# Mutating a minibinder against a DUF4276 family protein

The target was a DUF4276 family protein from Mycoplasmatota.

Target sequence: MSKQRLLVIVTEGPTDEEFYRKVLSEIKQNNDGVKFSFDSIKFICAYGICNFARKIPSKFKREFANDEFLDYEKVVCLCYDLDVFNYAQKPPIDRAKLEDELLNAGANKVIHIKADRTIEDFFLKDIEGIKNYLGLSKKYKLPKKSGLELLKQMFKDSKKLILREREFAVLWMRLI

Starting binder sequence: MSLARAAFPALVIIFKEIAPFDNSGLSPEEKFERIKKVYSSVMGKDFDEEEDEEYLEYVREQL

Predicted starting complex, target first:
């Protein structure tokens, strides 16, 4: 009897989710030399690392520990930025407790995908590409901001676009 | 480059845990080339090995 497998991808934000959607889609389309055996892939956006602990175990139990997925082997991927854990006086969440709660809620495996930097910082490493997309001058002086705040300011200064989730996804697809 | 530092570690973990390589015949270099292909396809930009030497060492240790 073939066992069905569920993959649940938990991300901090919708930009992260879009990255993982594209990666998994690419792997499914071209699976030469790899084993990709998941029958269902689901995404949960937590909207912040603290919500991993507060909301995800109960949401997982409600949505995936039910009769619809009873027979599934369930793999949960927790996708988060390590910077918060590396620079905070104390960790924003207890990752080991979260993993235990997910396993108790019916997950068969919990994987940690630890990004070194935020996806916004990733985009900002190609500043000239962003300037070109937004129609900003090559002489445009970068504000003294970083991450999402810098990206938001560049969009405001362009006068042509307002940064929203859709524009961020379009930027992702065209620049990255 | 920052592309390697943010996206590439995530890809390595995906290929280790979610879509593991077929055990038959692939060298570490062949696995790395496959990861670079997925990176280039998703990111729309080639991976720059010369600017990301420290991440290359990390990647080799993971594969």
């Amino acid at each position: 009897m073939s066992k069905q497998r569920l993959l649940v991808i938990v991300t901090e934000g919708p930009t992260d989710e879009e990255f993982y959607r594209k990666v998994l889609s690419e792997i499914k389309q071209n699976n030469d030399g790899v084993k990709f055996s998941f029958d269902s892939i689901k995404f949960i956006c937590a909207y912040g690392i603290c919500n991993f602990a507060r909301k995800i175990p109960s949401k997982f139990k409600r949505e995936f520990a039910n009769d619809e997925f009873l027979d599934y082997e369930k793999v949960v991927c927790l996708c988060y930025d390590l910077d918060v854990f590396n620079y905070a006086q104390k960790p924003p969440i207890d990752r080991a407790k979260l993993e235990d709660e997910l396993l108790n809620a019916g997950a068969n495996k919990v994987i940690h995908i630890k990004a070194d930097r935020t996806i916004e910082d990733f985009f900002l490493k190609d500043i000239e590409g962003i300037k070109n997309y937004l129609g900003l001058s090559k002489k445009y002086k970068l504000p003294k901001k970083s991450g999402l705040e810098l990206l938001k300011q560049m969009f405001k200064d362009s006068k042509k676009l307002i940064l929203r989730e859709r524009e961020f996804a379009v930027l992702w697809m065209r620049l990255i | 480059m920052s592309l390697a530092r943010a996206a590439f570690p995530a890809l390595v973990i995906i290929f280790k845990e979610i879509a593991p390589f077929d055990n038959s015949g692939l060298s570490p270099e062949e696995k790395f080339e496959r990861i670079k292909k997925v990176y280039s396809s998703v990111m729309g930009k080639d991976f720059d090995e010369e600017e990301d030497e420290e991440y290359l060492e990390y990647v080799r240790e993971q594969l």

Every structure and outcome here came from computational prediction, and none has been tested in the laboratory.

## Step 1: E17I

We began with E17I, and predicted affinity decreased sharply. Glu17, in the binder's first helix, had formed a salt bridge with target Lys109 and rested against target Ile111. Isoleucine cannot pair with a lysine's charge, which may have contributed, but the mutant had no reliable pose to inspect. The starting design remained our reference, the best design so far.

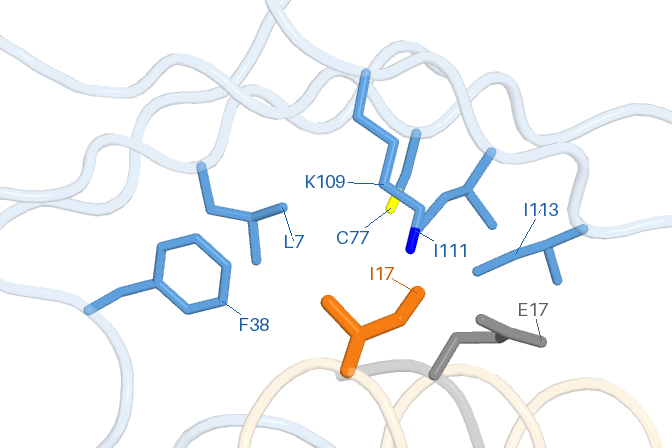
E17I near target Lys109 and Ile111, with the old side chain gray, the new one orange and target residues blue. Only one of the repeated predictions is pictured each time, with dashes for its possible hydrogen bonds; the text goes by what most predictions agree on, which may be fewer bonds.

## Step 2: F15Q

F15Q, in the same helix, was inferior by the score and was dropped. The binder's Phe15 had lain against target Ile27 and Val34, both hydrophobic. A polar glutamine would probably cover them less well than an aromatic ring, though the calculation could not place this mutant with confidence.

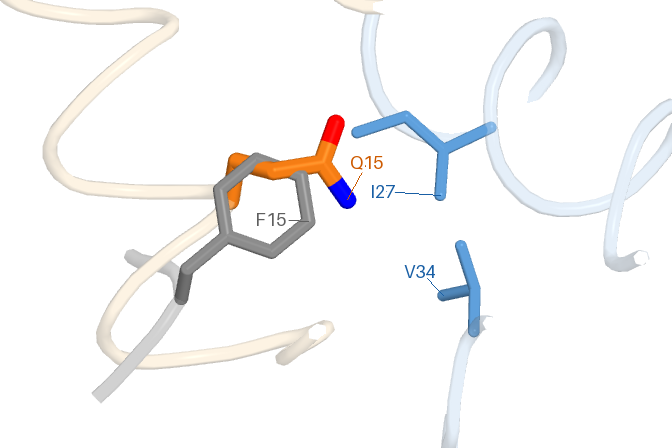
F15Q beside target Ile27 and Val34.

## Step 3: V38I

The calculation strongly disfavored V38I. Val38, in the binder's second helix, had touched target Glu26. Isoleucine adds just one carbon, so perhaps there was little room to spare. With no dependable pose, that stayed a guess, and we kept valine.

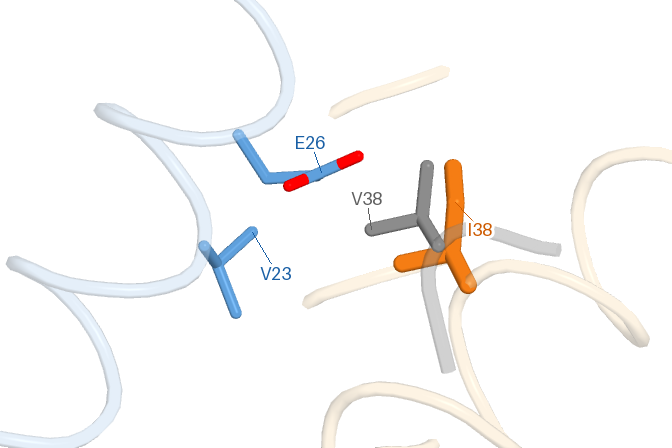
V38I laid onto the earlier pose, with target Val23 and Glu26.

## Step 4: V42D and Y55N

Together, V42D and Y55N were predicted to impair binding severely, and neither was kept. Val42, in the binder's second helix, had nestled against target Phe19, Lys22 and Val23, while Tyr55, in its third helix, had made no steady contact. A charge on that largely hydrophobic patch could be costly, but no trustworthy pose emerged, and either mutation might have been responsible.

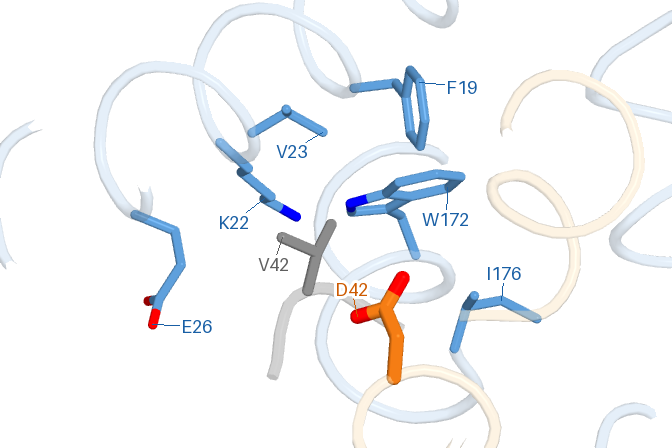
V42D laid onto the earlier pose, with target Phe19, Lys22 and Val23.

## Step 5: V42I

What about V42I alone? Predicted affinity decreased, so the reference stood. Isoleucine preserved the hydrophobic character that the binder's valine had offered to target Phe19 and Val23, yet the pose became uncertain. We could infer that size or shape mattered here as well.

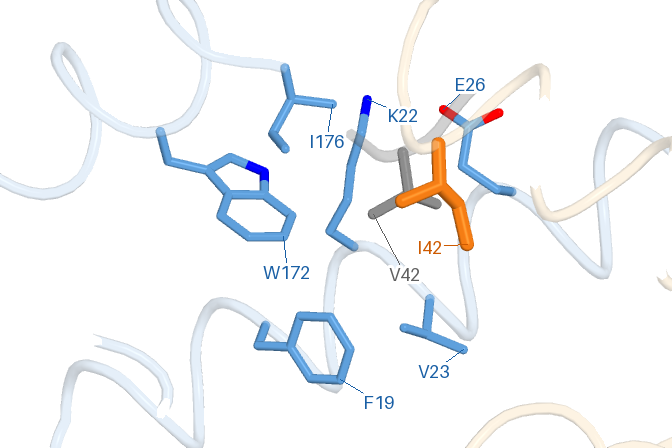
V42I near target Phe19, Lys22 and Val23.

## Step 6: A19V and V42Y

The pair A19V and V42Y was far inferior by the score and was set aside. Ala19, in the loop after the binder's first helix, had touched target Ile27. Both mutations enlarged side chains already in contact with the target, so crowding was plausible, especially with tyrosine beside target Phe19 and Val23. No convincing pose was found, and the two effects could not be separated.

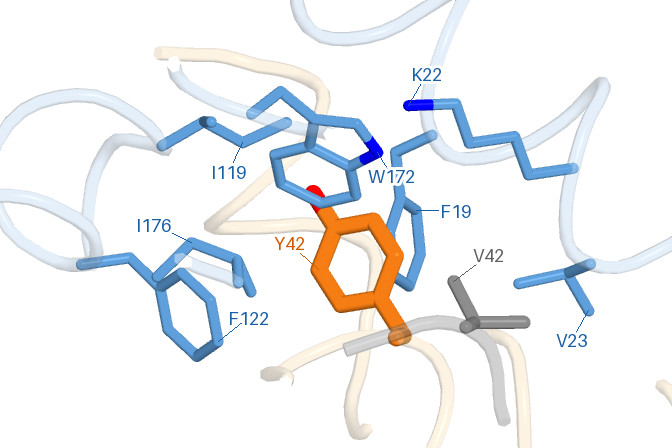
V42Y laid onto the earlier pose, with target Phe19, Lys22 and Val23.

## Step 7: L3K and L11I

L3K and L11I, both in the first helix, were predicted to improve binding, and this design became the reference. Binder position 3 had no steady contact before or after. At position 11, leucine had touched target Val23, whereas isoleucine reached both Val23 and Phe19 in a shifted pose. Branching closer to the backbone may have suited this hydrophobic surface, although neither mutation was tested alone.

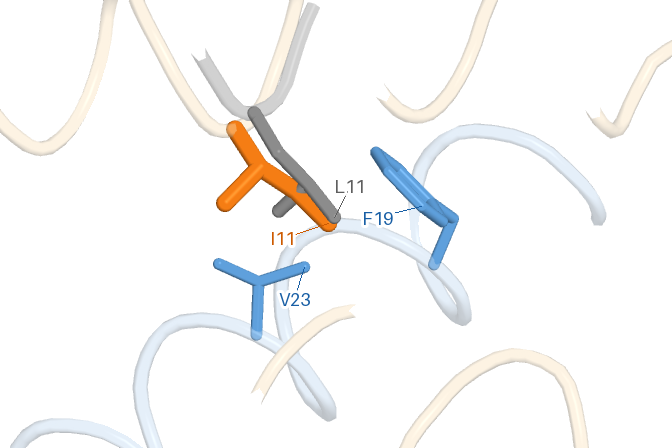
L11I with target Phe19 and Val23, the old binder laid onto the new pose.

## Step 8: A10L and D22W

Next came A10L with D22W, a combination predicted to be very harmful. The binder's Ala10 had sat against target Phe19 and Tyr20. Its loop residue Asp22 had made a backbone hydrogen bond with target Gly33 and touched both Gly33 and target Lys35. Leucine might have crowded the rings, or tryptophan might have disturbed the loop. No reliable pose was available to decide, and we kept neither.

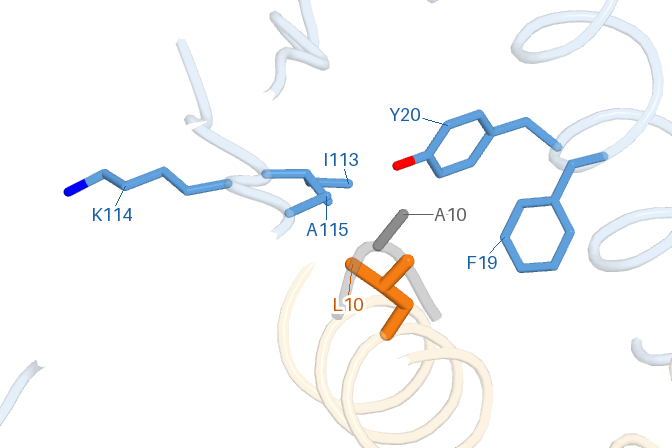
A10L near target Phe19 and Tyr20.

## Step 9: A6L and V38I

With A6L and V38I, predicted affinity fell steeply, and the reference was unchanged. Ala6, in the binder's first helix, had no steady contact, while its Val38 by now touched target Val23 as well as Glu26. The pose was again unresolved. Since V38I had been strongly disfavored alone, it was the likelier culprit.

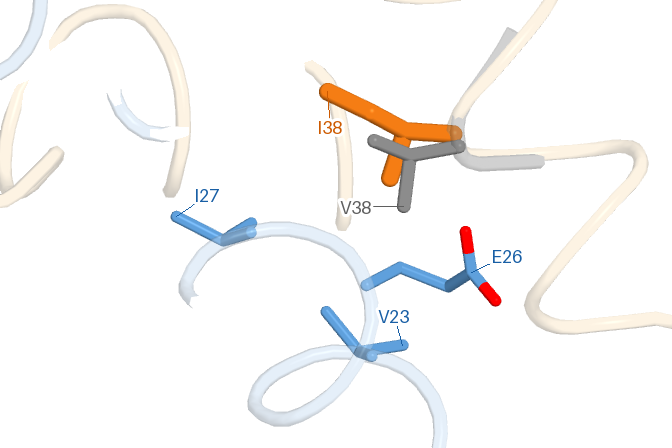
V38I laid onto the earlier pose, with target Val23, Glu26 and Ile27.

## Step 10: F15Q

F15Q, now made on the reference carrying Lys3 and Ile11, was disfavored by the calculation and discarded. This time there was a pose to read: glutamine only grazed target Ile27 and Val34, where phenylalanine had packed against them. The binder's Val38 picked up target Ile27, but its Ala19 lost target Phe36. This supported the idea that the patch needed a large hydrophobic partner.

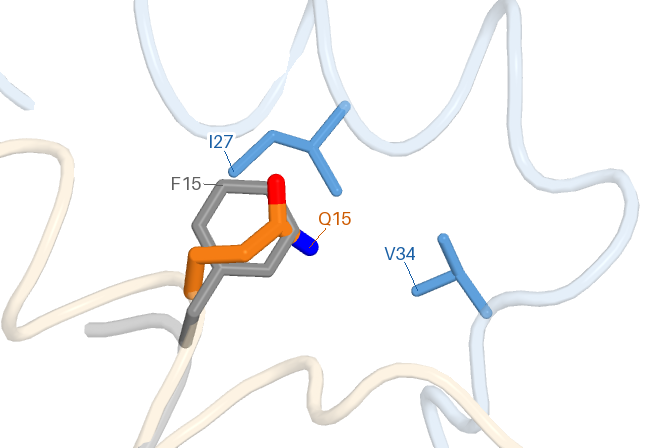
F15Q with target Ile27 and Val34.

## Step 11: K16M and F32W

K16M plus F32W was predicted to impair binding and was not retained. Binder position 16, in the first helix, had no steady contact either way. In the second helix, Phe32 had touched target Ala169, which tryptophan did not.

The pose also shifted. The binder's Pro20 gained contact with target Phe36 and hydrogen bonds to target Ser37, but its Phe15 left target Ile27 and Val34, and its Glu17 lost the salt bridge. Apparently the gains did not repay the losses.

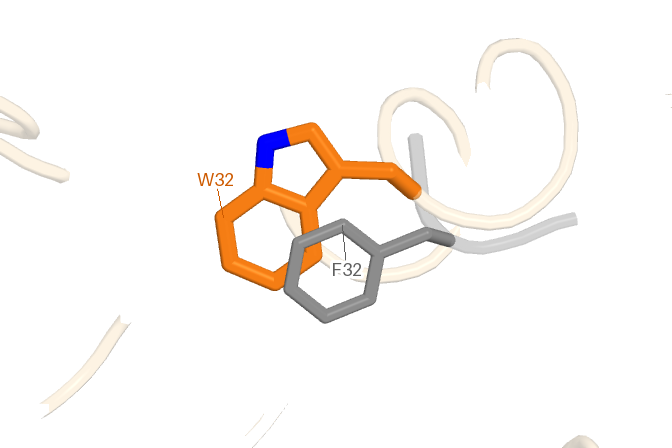
F32W, the old binder laid onto the new pose, with no target residue close enough to draw.

## Step 12: I11F and E51W

I11F with E51W proved far inferior by the score, so the reference held. The binder's Phe11 still touched target Phe19 and Val23, and its loop position 51 made no steady contact before or after. Binder Tyr58 gained target Lys152, while binder Arg34 lost a hydrogen bond to the backbone of target Asn30. These modest changes did not explain so large a drop.

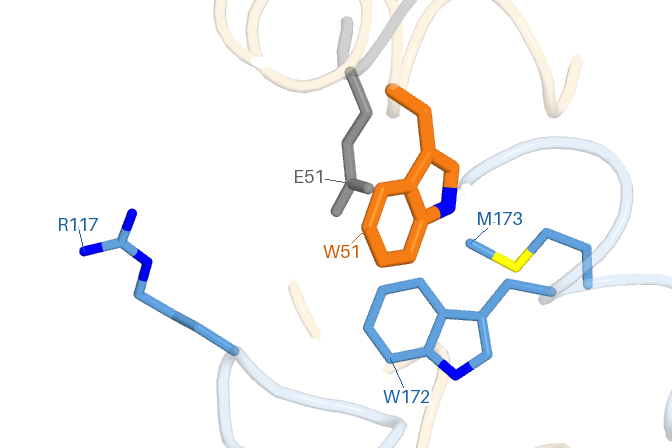
E51W near target Arg117, Trp172 and Met173, the old binder laid onto the new pose.

## Step 13: E17I

Repeated on the current reference, E17I was predicted to be harmful and was dropped. Isoleucine gave up the salt bridge to target Lys109, kept target Ile111 and reached target Leu7 and Phe38. The pose shifted, bringing new hydrogen bonds to target Ser37 and Asn31, but the binder's Ile18 lost target Leu7 and Cys77, and its Phe15 lost target Val34. The new hydrophobic residue seemed to compete with its neighbor for the same surface.

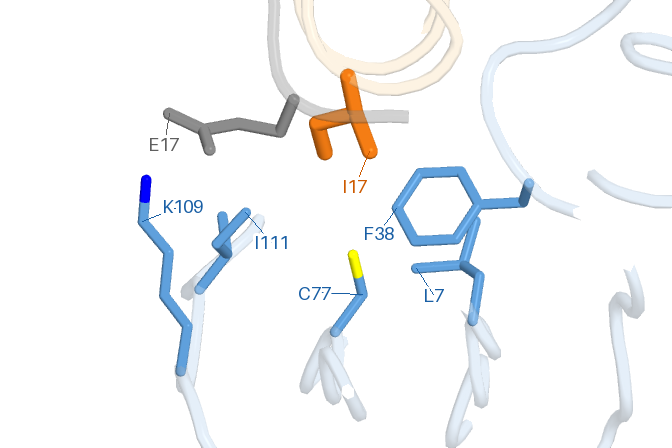
E17I with target Leu7, Phe38, Lys109 and Ile111.

## Step 14: M43T

M43T left predicted affinity essentially unchanged. Met43, in the binder's second helix, had touched target Phe19, and the shorter threonine made no steady contact. That contact was probably dispensable, perhaps because other binder residues also covered the ring. With nothing gained, methionine stayed.

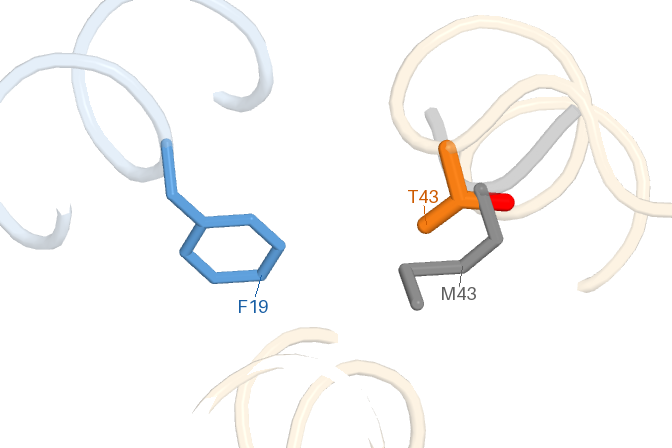
M43T near target Phe19.

## Step 15: F15L and S24N

The calculation heavily disfavored F15L combined with S24N, and we carried neither forward. The binder's Phe15 had covered target Ile27 and Val34, while its loop residue Ser24 had only brushed target Gly33. Leucine, though hydrophobic, may have been a poor substitute for the broad ring. The pose was too uncertain to confirm this, and the asparagine could also have mattered.

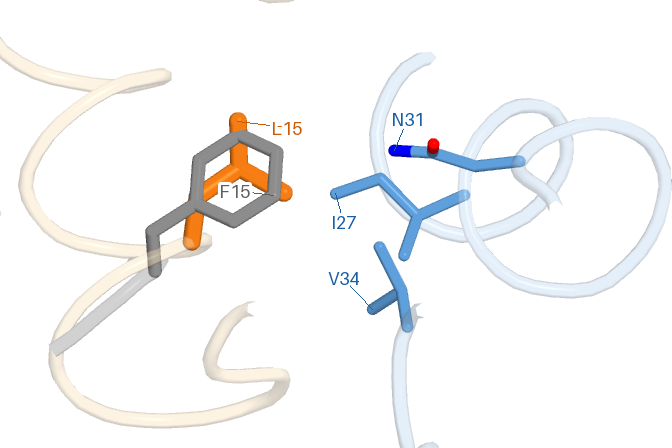
F15L near target Ile27, Asn31 and Val34.

## Step 16: Y55F

Y55F removed a single hydroxyl group, and predicted affinity decreased greatly. The binder's Tyr55 had made only glancing contact with target Leu163, and phenylalanine made no steady contact. In the shifted pose, binder Ile11 lost target Phe19, binder Ala19 lost target Ile27 and binder Asp22 lost target Lys35, despite some gains elsewhere. The local contacts did not explain this, though tyrosine may have helped to position the binder's helices. We kept it.

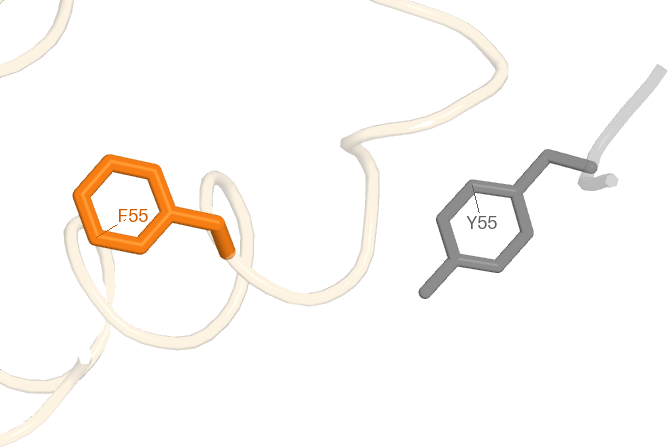
Y55F, the old binder laid onto the new pose, with no target residue close enough to draw.

## Step 17: I13S

I13S was predicted to be harmless but offered no advantage, so the reference stayed. Serine, in the binder's first helix, touched target Ile113 as isoleucine had. As the pose shifted, binder Ala6 reached target Arg117, and binder Glu17 gained target Ile113 while losing its salt bridge to target Lys109. That bridge, it appeared, could be spared when other contacts compensated.

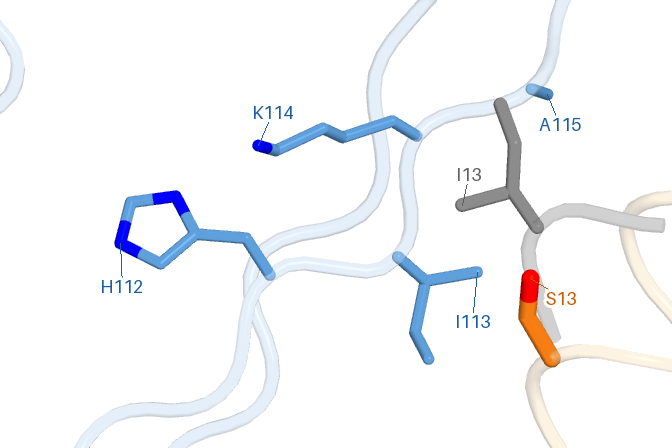
I13S beside target Ile113, Lys114 and Ala115.

## Step 18: P20Q and Y55E

P20Q with Y55E was inferior by the score and was left behind. The binder's Pro20 had rested on target Lys35 and formed a backbone hydrogen bond with it; glutamine bonded to target Ser37 instead. Binder Glu55 merely skimmed target Ile162. The pose moved, and binder Asp22 lost its backbone bond to target Gly33. Losing proline's rigidity may have loosened the loop, but replacing Tyr55 could also have been responsible.

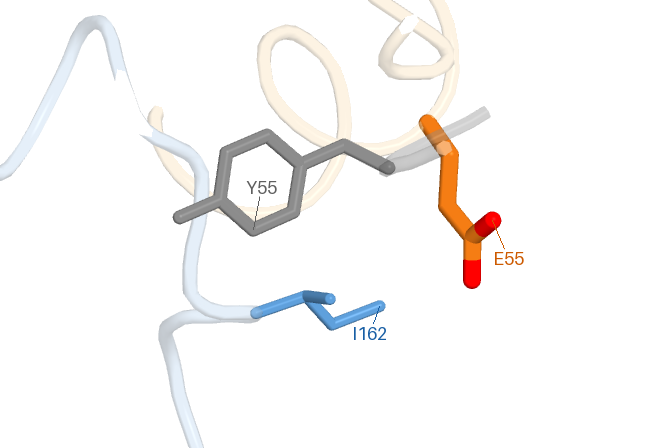
Y55E near target Ile162, the old binder laid onto the new pose.

## Step 19: P9Q

With P9Q, predicted affinity increased, and the mutant became the reference. The binder's Pro9 had packed against target Thr118 and Ile119, whereas glutamine, in a shifted pose, only lightly touched target Ala115 and Thr118. Local contacts therefore did not explain the gain. Proline lacks the backbone hydrogen that a helix uses for bonding, so replacing it may have let the first helix settle better.

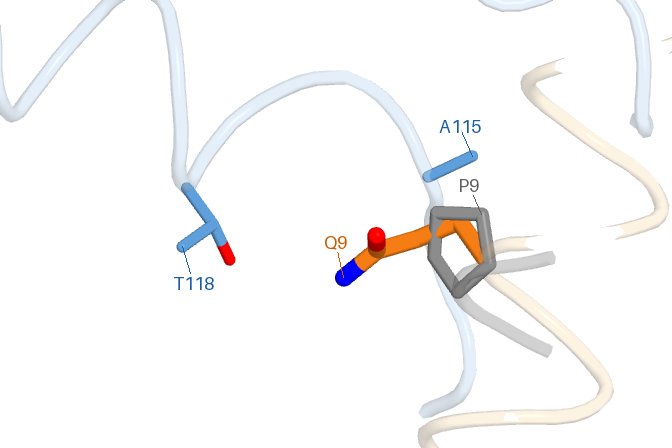
P9Q with target Ala115 and Thr118, the old binder laid onto the new pose.

## The final design

The best design carried L3K, P9Q and L11I. It was far superior to the start by the score, and its interface was predicted with confidence.

Final binder sequence: MSKARAAFQAIVIIFKEIAPFDNSGLSPEEKFERIKKVYSSVMGKDFDEEEDEEYLEYVREQL

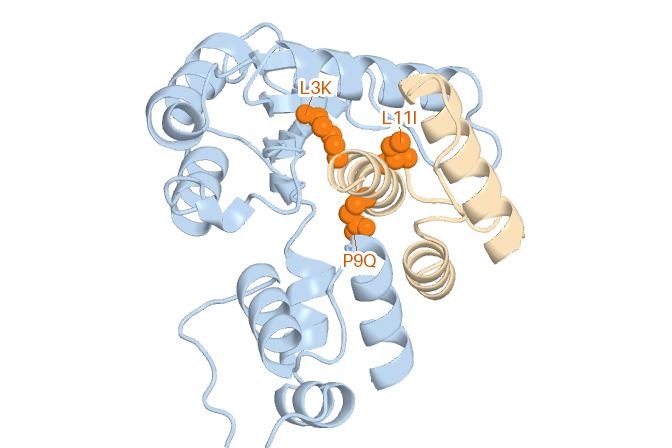
The final complex, with the target pale blue, the binder pale orange and the side chains that differ from the start as orange spheres.

## What this target wants from a binder

The predictions favored a closely fitted hydrophobic face on the first helix. The binder's Ala7, Ala10, Ile11 and Ile14 covered target Phe19, Tyr20 and Val23, and its Ile18 met target Leu7, Phe36, Phe38 and Cys77, although positions 7, 14 and 18 were never varied. The calculation preferred phenylalanine at binder position 15, against target Ile27 and Val34, glutamate over isoleucine at 17, near target Lys109, and glutamine over proline at 9.

In the binder's loop, Pro20 and Asp22 made backbone hydrogen bonds to target Lys35 and Gly33, and both were replaced only in disfavored pairs. In its second helix, the predictions favored compact valines at 38 and 42, against the target helix bearing Val23, while Ser41 hydrogen-bonded to target Glu26. Binder positions 13 and 43 tolerated small polar residues.

The calculations argued against enlarging those valines, shrinking Phe15 or replacing Tyr55, slight as its contact was. They favored preserving the fit of the whole interface, since new contacts often came at the expense of existing ones.